Target, an AcrR family transcriptional regulator from Actinomycetes: MRRRLLDATVAVLDEKGYSGTTTLEVQRRAGVSRGALLHHFASRTELMLAAVDHLAQLRLDEILRLVRTQAPATGRIEWAVRVLWAQHEGPLFGASVAMWLAARADKELLDALLPQERVIGHSIRGVAAELFGPEVSGAEGFADALDIVLDAMRGAAARGVLRTPGSDERLLGLWARLIADRVGQ

Starting design, a 66-residue minibinder: SKEERLEKLDKEIKEAYKDLDEQEEVYKKLKKNGTPEEAREARKLVFKKQLFLAELRLKRNEVIDE

This is the structural model for those sequences.
Amino acid sequence: MRRRLLDATVAVLDEKGYSGTTTLEVQRRAGVSRGALLHHFASRTELMLAAVDHLAQLRLDEILRLVRTQAPATGRIEWAVRVLWAQHEGPLFGASVAMWLAARADKELLDALLPQERVIGHSIRGVAAELFGPEVSGAEGFADALDIVLDAMRGAAARGVLRTPGSDERLLGLWARLIADRVGQ
Amino acid sequence: SKEERLEKLDKEIKEAYKDLDEQEEVYKKLKKNGTPEEAREARKLVFKKQLFLAELRLKRNEVIDE
Repeated sequence: MRRRLLDATVAVLDEKGYSGTTTLEVQRRAGVSRGALLHHFASRTELMLAAVDHLAQLRLDEILRLVRTQAPATGRIEWAVRVLWAQHEGPLFGASVAMWLAARADKELLDALLPQERVIGHSIRGVAAELFGPEVSGAEGFADALDIVLDAMRGAAARGVLRTPGSDERLLGLWARLIADRVGQ
Repeated sequence: SKEERLEKLDKEIKEAYKDLDEQEEVYKKLKKNGTPEEAREARKLVFKKQLFLAELRLKRNEVIDE
């Protein structure tokens, strides 16, 4: 039940934005009663934060499995960039953006969101270092290049409906080259 | 119990976060005042502690879903 509520919350956040994500909409989408929802989550903000955190952790687990099963001997940077870019598909990213934008005008939300986003950001960087492998991630220029590329991906994904179909391959190439140049490859 | 395992993981996560924050300060100081090699080694340790934190949170997520 808890997982169904979190999945529904992220889906509604992505579809309807922060203001459109009410406990009623989440109840309807998850097929649960108001009492069941309140038993698990005391507030709308608690529910939304838990939903984003839950799905973010599932995405990081998926990346770690890909590292163990699919890490290539050559073209590692290009592969890692594609894996990172793919994490911007689906409702998790849209839900995250909805929360970020809403926090600009909601101090209580911002105060609750900042520590969670900091922990998620640390986790993303640690998992990304595994994704790129020790030779790439051990290079002095890697950490800054990674941060630049992650923000660029967020910007490109947020503009997704505005972008020309098929433009992803050009961006993937540019991002991979930026990292490769900064790590001396 | 499940509750006891979650409490233990929450304590471990708090400790891992604190350890990570301390290592980030070490890295910041060495980036400013250390050799390139010292800064690079400190950054590698930051990545390792970030990964350790991620793995603890993944384990907690698995336990809570049981």

The site is mostly helical, spanning the target's Arg2 and Arg3, Asp53 to Leu64, Arg118 to Glu130, and Ser137 to Asp144. The binder lays its second helix across it, with its first helix alongside Arg118 to His122. All structures and outcomes here are computed, and none has been tested by experiment. Each step makes swaps in the template, the best design so far.

## Step 1: positions 24 and 65

Aspartate in place of Glu24, with arginine in place of Asp65, is predicted to weaken binding greatly. Both original residues form salt bridges, with the target's Arg118 and Arg3 respectively. The shorter Asp24 keeps no steady contact, while Arg65 sets a positive charge against Arg3. Either change could be responsible.

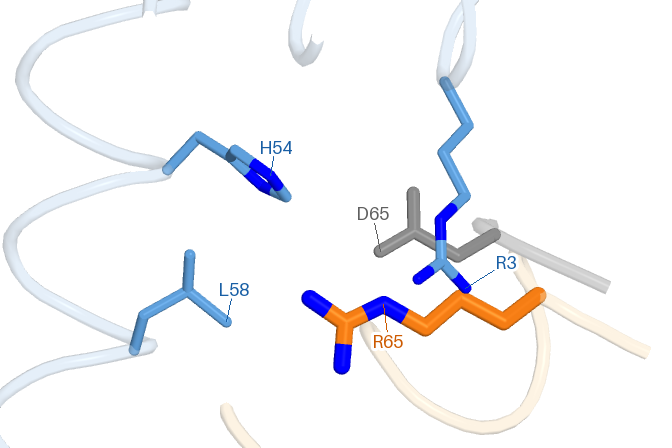
Arginine in place of Asp65 near target Arg3, His54 and Leu58, with the old side chain gray, the new one orange and target residues blue. The close-ups each come from a single predicted structure, whose polar contacts are dashed; only those that persist from model to model count as bonds in the text.

## Step 2: position 50

With asparagine in place of Gln50, the predicted effect is strongly negative. Gln50, on the second helix, rests against the target's His122 and hydrogen-bonds to it, whereas the variant cannot be placed reliably. Asparagine offers the same amide on a shorter stem, so reach probably matters.

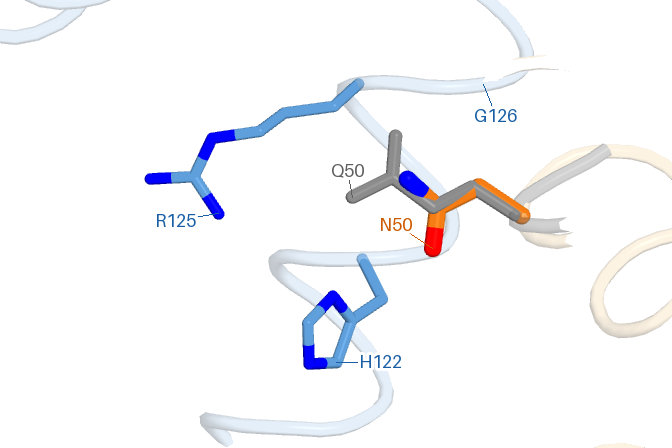
Asparagine in place of Gln50, with target His122, Arg125 and Gly126.

## Step 3: positions 53 and 57

Tyrosine in place of both Leu53 and Arg57 is computed to be highly unfavorable. Leu53 only grazes the target's Val119 and His122, but Arg57 pairs with target Asp53 and lies against Val119. No dependable binding mode remains, perhaps because of the lost charge or the bulky rings.

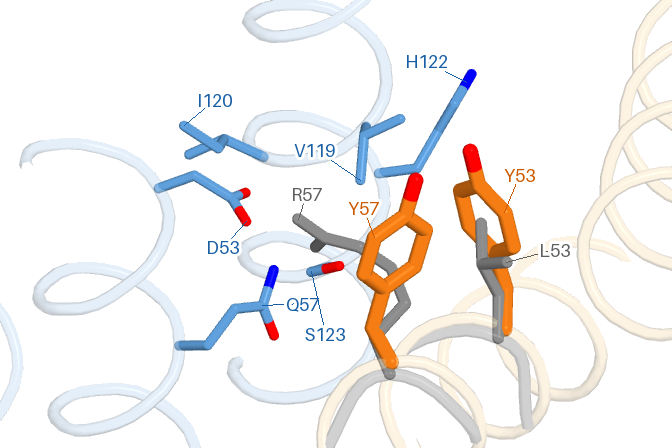
Tyrosines in place of Leu53 and Arg57, with target Asp53, Gln57, Val119 and His122.

## Step 4: position 54

Isoleucine in place of Ala54 is predicted to be severely deleterious. The alanine's methyl group sits against the target's Ser123, and with isoleucine the binder's placement becomes uncertain. A rigid, branched side chain probably needs more room than these helices leave.

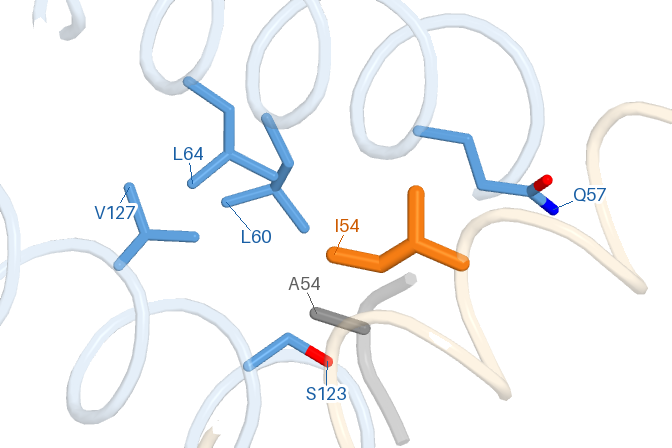
Isoleucine in place of Ala54, with target Leu60, Ser123 and Val127.

## Step 5: positions 57 and 58

Asparagine in place of Arg57 and arginine in place of Leu58 have a large negative predicted effect. The template's Leu58 lies against target Gln57 and Asp61, next to the salt bridge from Arg57. The variant has no convincing pose; an arginine one position along apparently cannot substitute.

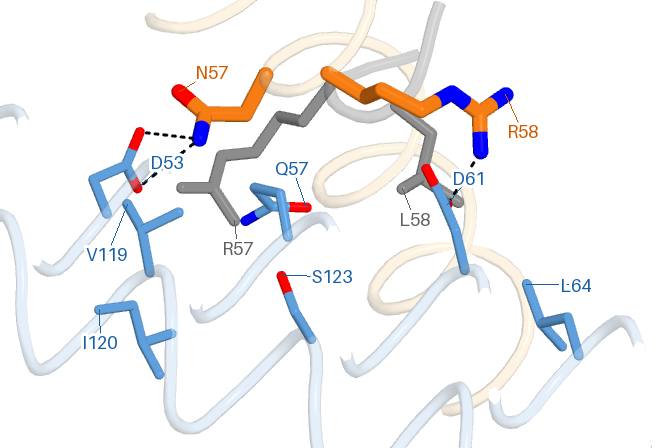
Asparagine in place of Arg57 and arginine in place of Leu58, with target Asp53, Gln57 and Asp61.

## Step 6: position 57

Leucine in place of Arg57 is predicted to weaken binding sharply. This swap alone leaves the complex poorly defined. Leucine could offer a nonpolar surface to the target's Val119 but cannot pair with Asp53, suggesting that arginine's long, charged side chain is needed.

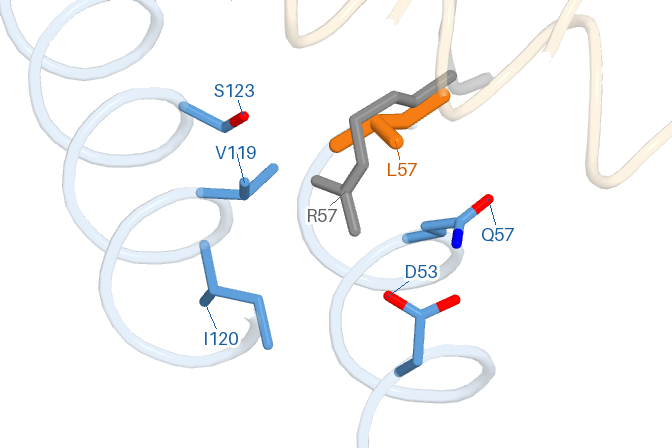
Leucine in place of Arg57, with target Asp53, Val119 and Ser123.

## Step 7: position 43

For glutamine in place of Arg43, the predicted effect is strongly positive. Arg43 touches the target's Ala143 but brings its charge close to target Arg125. Neutral glutamine keeps the Ala143 contact, and relief of that repulsion likely explains the gain, even though binder Asp65 loses its salt bridge. This design becomes the template.

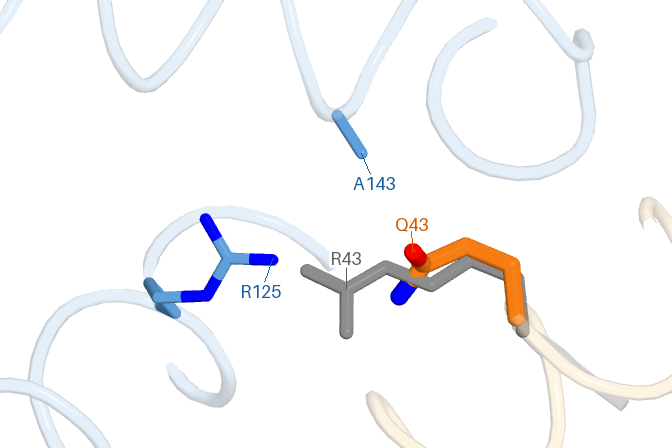
Glutamine in place of Arg43, with target Arg125 and Ala143.

## Step 8: positions 51 and 61

Isoleucine in place of Leu51, together with arginine in place of Asn61, is computed to be unfavorable. Ile51 keeps leucine's partners on the target: Leu64, Gly126, Val127 and Glu130. Arg61 preserves a hydrogen bond to target His54 but approaches Arg3. That repulsion is a plausible cause, though neither swap is tried alone.

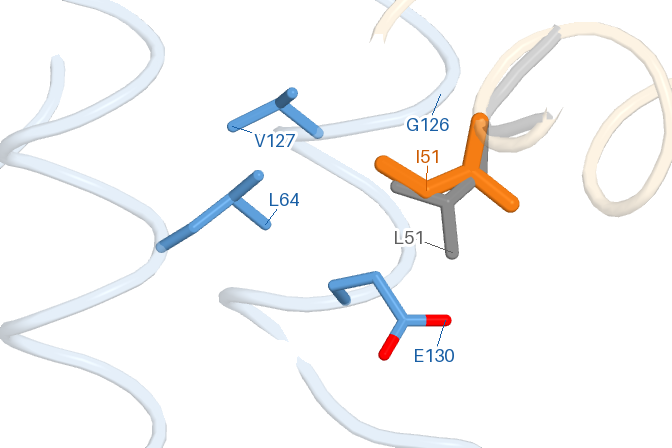
Isoleucine in place of Leu51, with target Leu64, Gly126, Val127 and Glu130.

## Step 9: positions 50 and 57

Valine in place of Gln50 and methionine in place of Arg57 are predicted to be very deleterious. In this template, Gln50 hydrogen-bonds to target His122, while Arg57 engages both Asp53 and Ser123. Neither nonpolar replacement can reproduce those bonds, which may be why no reliable complex emerges.

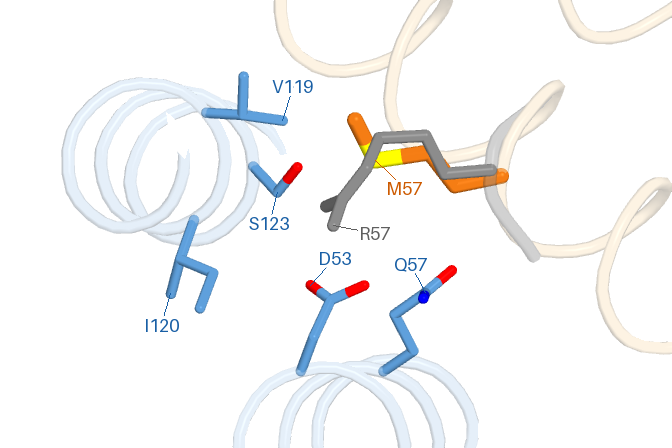
Methionine in place of Arg57, overlaid on the template's pose, with target Asp53, Val119 and Ser123.

## Step 10: position 24

Arginine in place of Glu24 is predicted to weaken binding substantially. Glu24, on the first helix, now only brushes the target's His122, so its contacts do not explain why the variant's pose is uncertain. Repulsion from target Arg118, its earlier partner, is one possibility.

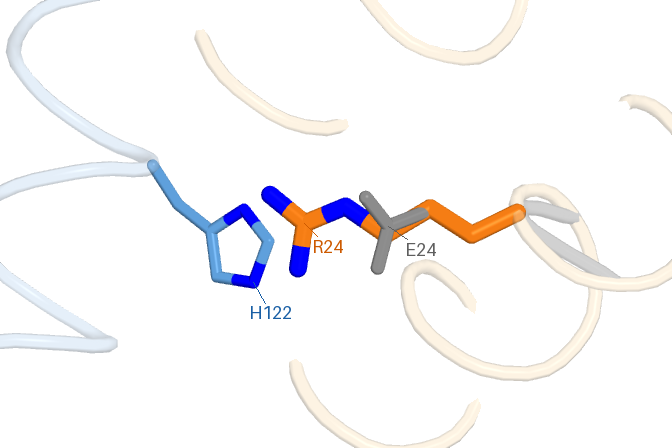
Arginine in place of Glu24, overlaid on the template's pose, with target His122.

## Step 11: position 39

Valine in place of Ala39 is predicted to be neutral. Alanine has no steady partner, whereas valine reaches Glu140 in a target loop, and binder Gln43 gains hydrogen bonds to the nearby backbone. These peripheral contacts seem to add little, and the swap is not kept.

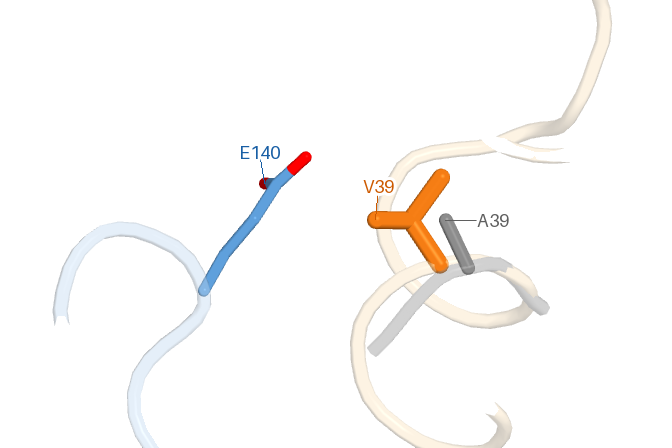
Valine in place of Ala39, with target Glu140.

## Step 12: position 20

With tyrosine in place of Leu20, the outcome is computed to be very unfavorable. Both side chains reach from the first helix to lie against target His122. Tyrosine also hydrogen-bonds to it, but binder Gln50 loses its own bond there, so the newcomer may displace a more valuable interaction.

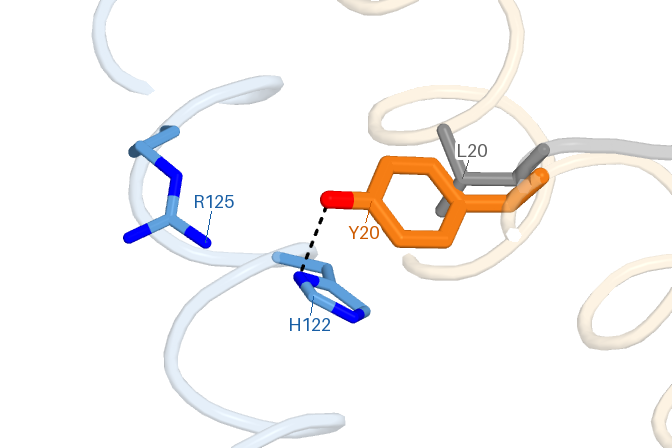
Tyrosine in place of Leu20, with target His122 and Arg125.

## Step 13: positions 40 and 58

Lysine in place of Arg40, with isoleucine in place of Leu58, is predicted to strengthen binding. Lys40 still touches target Gly138. Ile58 keeps the backbone hydrogen bond with target Gln57 and the Asp61 contact, but shifts its packing from Gln57 to Leu60, a better match for a nonpolar side chain. Elsewhere, binder Gln50 gains a hydrogen bond to Arg125, and Asp65 regains Arg3. The credit cannot be divided, and both swaps enter the template.

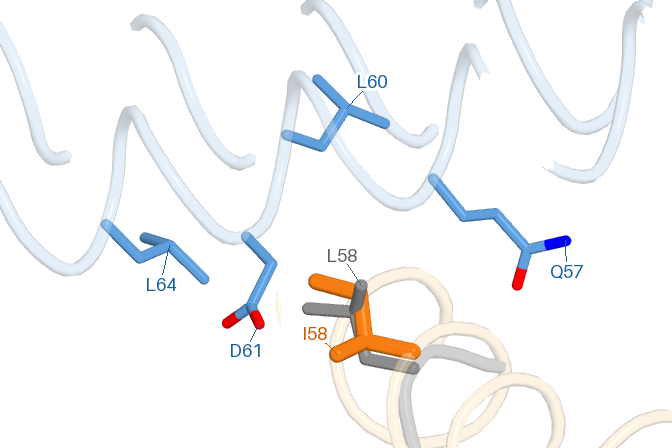
Isoleucine in place of Leu58, with target Gln57, Leu60, Asp61 and Leu64.

## Step 14: positions 50 and 51

The predicted effect of asparagine in place of Gln50 and lysine in place of Leu51 is strongly negative. The binder finds no reliable position. Lysine brings a charge to the largely nonpolar patch around target Leu64 and Val127, but Asn50 was already damaging alone, so lysine's share is unknown.

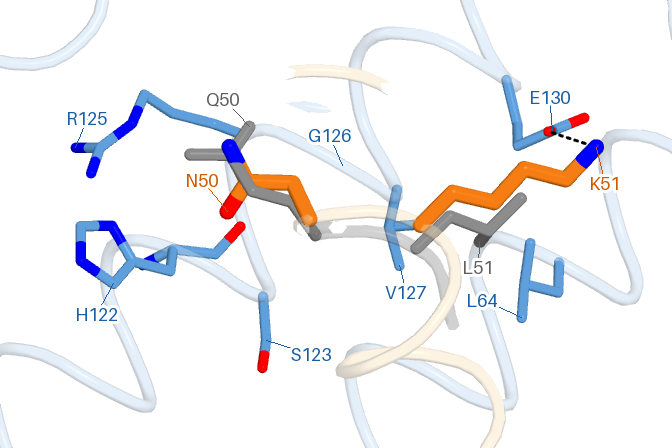
Asparagine in place of Gln50 and lysine in place of Leu51, with target Leu64, His122, Arg125 and Val127.

## Step 15: positions 40 and 54

Asparagine in place of both Lys40 and Ala54 is predicted to be deleterious. Asn40 hydrogen-bonds to the backbone of target Gly138, and Asn54 touches Val127 as well as Ser123. However, binder Ile58 loses Leu60 and Asp65 loses Arg3. Extra bulk at 54 may nudge the helix away, although Asn40 could contribute.

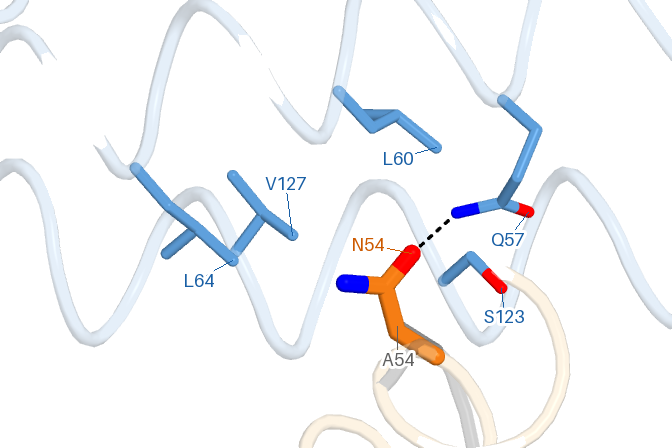
Asparagine in place of Ala54, with target Leu60, Ser123 and Val127.

## Step 16: positions 43 and 50

Alanine in place of Gln43 and tyrosine in place of Gln50 are predicted to weaken binding greatly. Ala43 no longer reaches target Ala143. Tyr50 merely skims Ser123, giving up the hydrogen bonds to His122 and Arg125, and binder Leu51 loses Val127. Earlier results make position 50 the likelier cause.

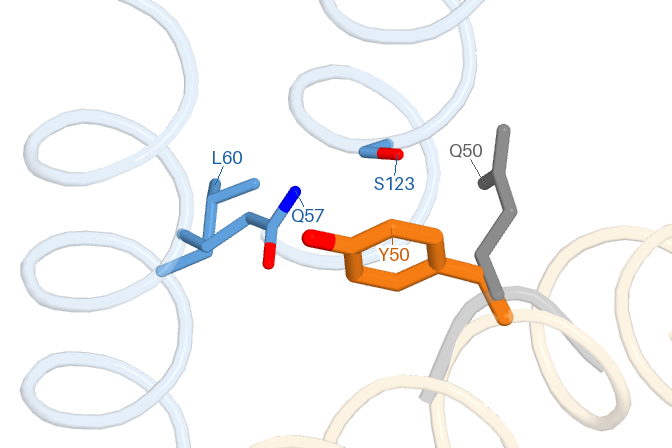
Tyrosine in place of Gln50, with the old binder overlaid on the new pose, near target Gln57, Leu60 and Ser123.

## Step 17: position 47

Glutamine in place of Phe47 is computed to make little difference. The ring lies against target Arg125, Ala129, Phe142 and Ala143. Glutamine keeps Ala129 and hydrogen-bonds to the backbone of Ser137, as binder Gln43 now does too. These polar contacts may offset the lost packing. The template retains Phe47.

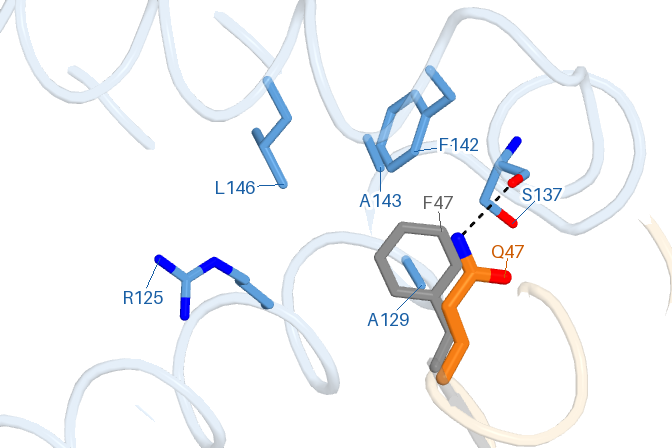
Glutamine in place of Phe47, with target Arg125, Ala129, Ser137 and Phe142.

## Step 18: positions 17 and 65

Glutamine in place of Tyr17, with tyrosine in place of Asp65, has a large negative predicted effect. In the template, Tyr17 covers target Val119, while Asp65 pairs with Arg3 and hydrogen-bonds to His54. The variant's placement is unreliable, and losing either the ring or the charge could account for it.

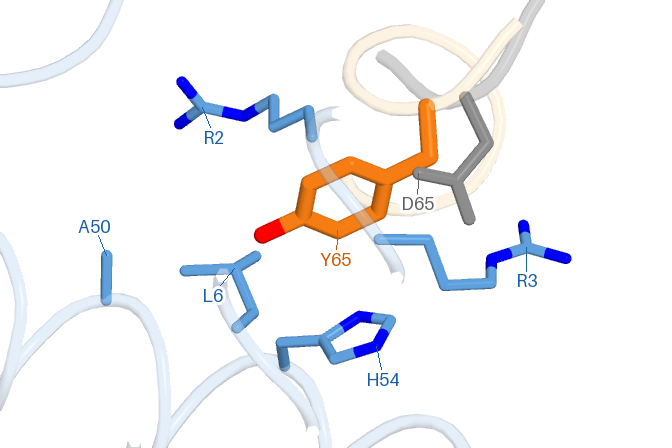
Tyrosine in place of Asp65, with target Arg2, Arg3 and His54.

## What the target wants

The best design, from step 13, carries Lys40, Gln43 and Ile58, and is predicted to bind far better than the start, through a confidently modelled interface.

Final design: SKEERLEKLDKEIKEAYKDLDEQEEVYKKLKKNGTPEEAKEAQKLVFKKQLFLAELRIKRNEVIDE

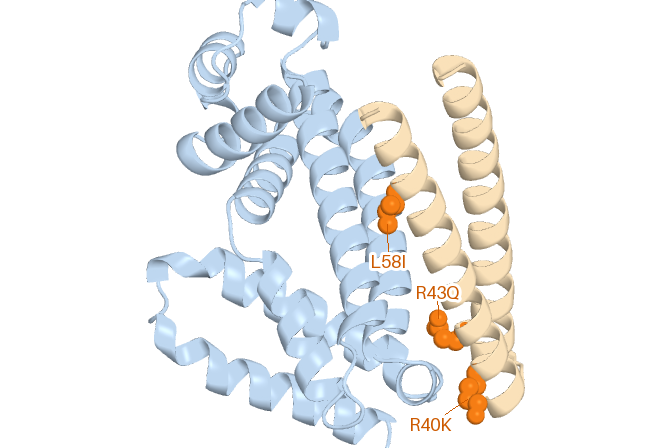
The final complex, with the target pale blue, the binder pale orange and the side chains that differ from the start as orange spheres.

The predictions favor an interface carried by the binder's second helix: glutamine at 50 to reach target His122 and Arg125, a small residue at 54 against Ser123, and arginine at 57 for Asp53. They also favor neutral glutamine at 43, beside Arg125. With less certainty, since these positions change only in pairs, they support nonpolar side chains at 51 and 58, aspartate at 65 and tyrosine at 17. Positions 39 and 47 tolerate the alternatives tried.

They argue against tyrosine at 20, where it appears to compete for His122, and against extra bulk at 54. Positive charge near the target's arginines also looks best avoided, most clearly at binder positions 24 and 43, and possibly at 61 and 65.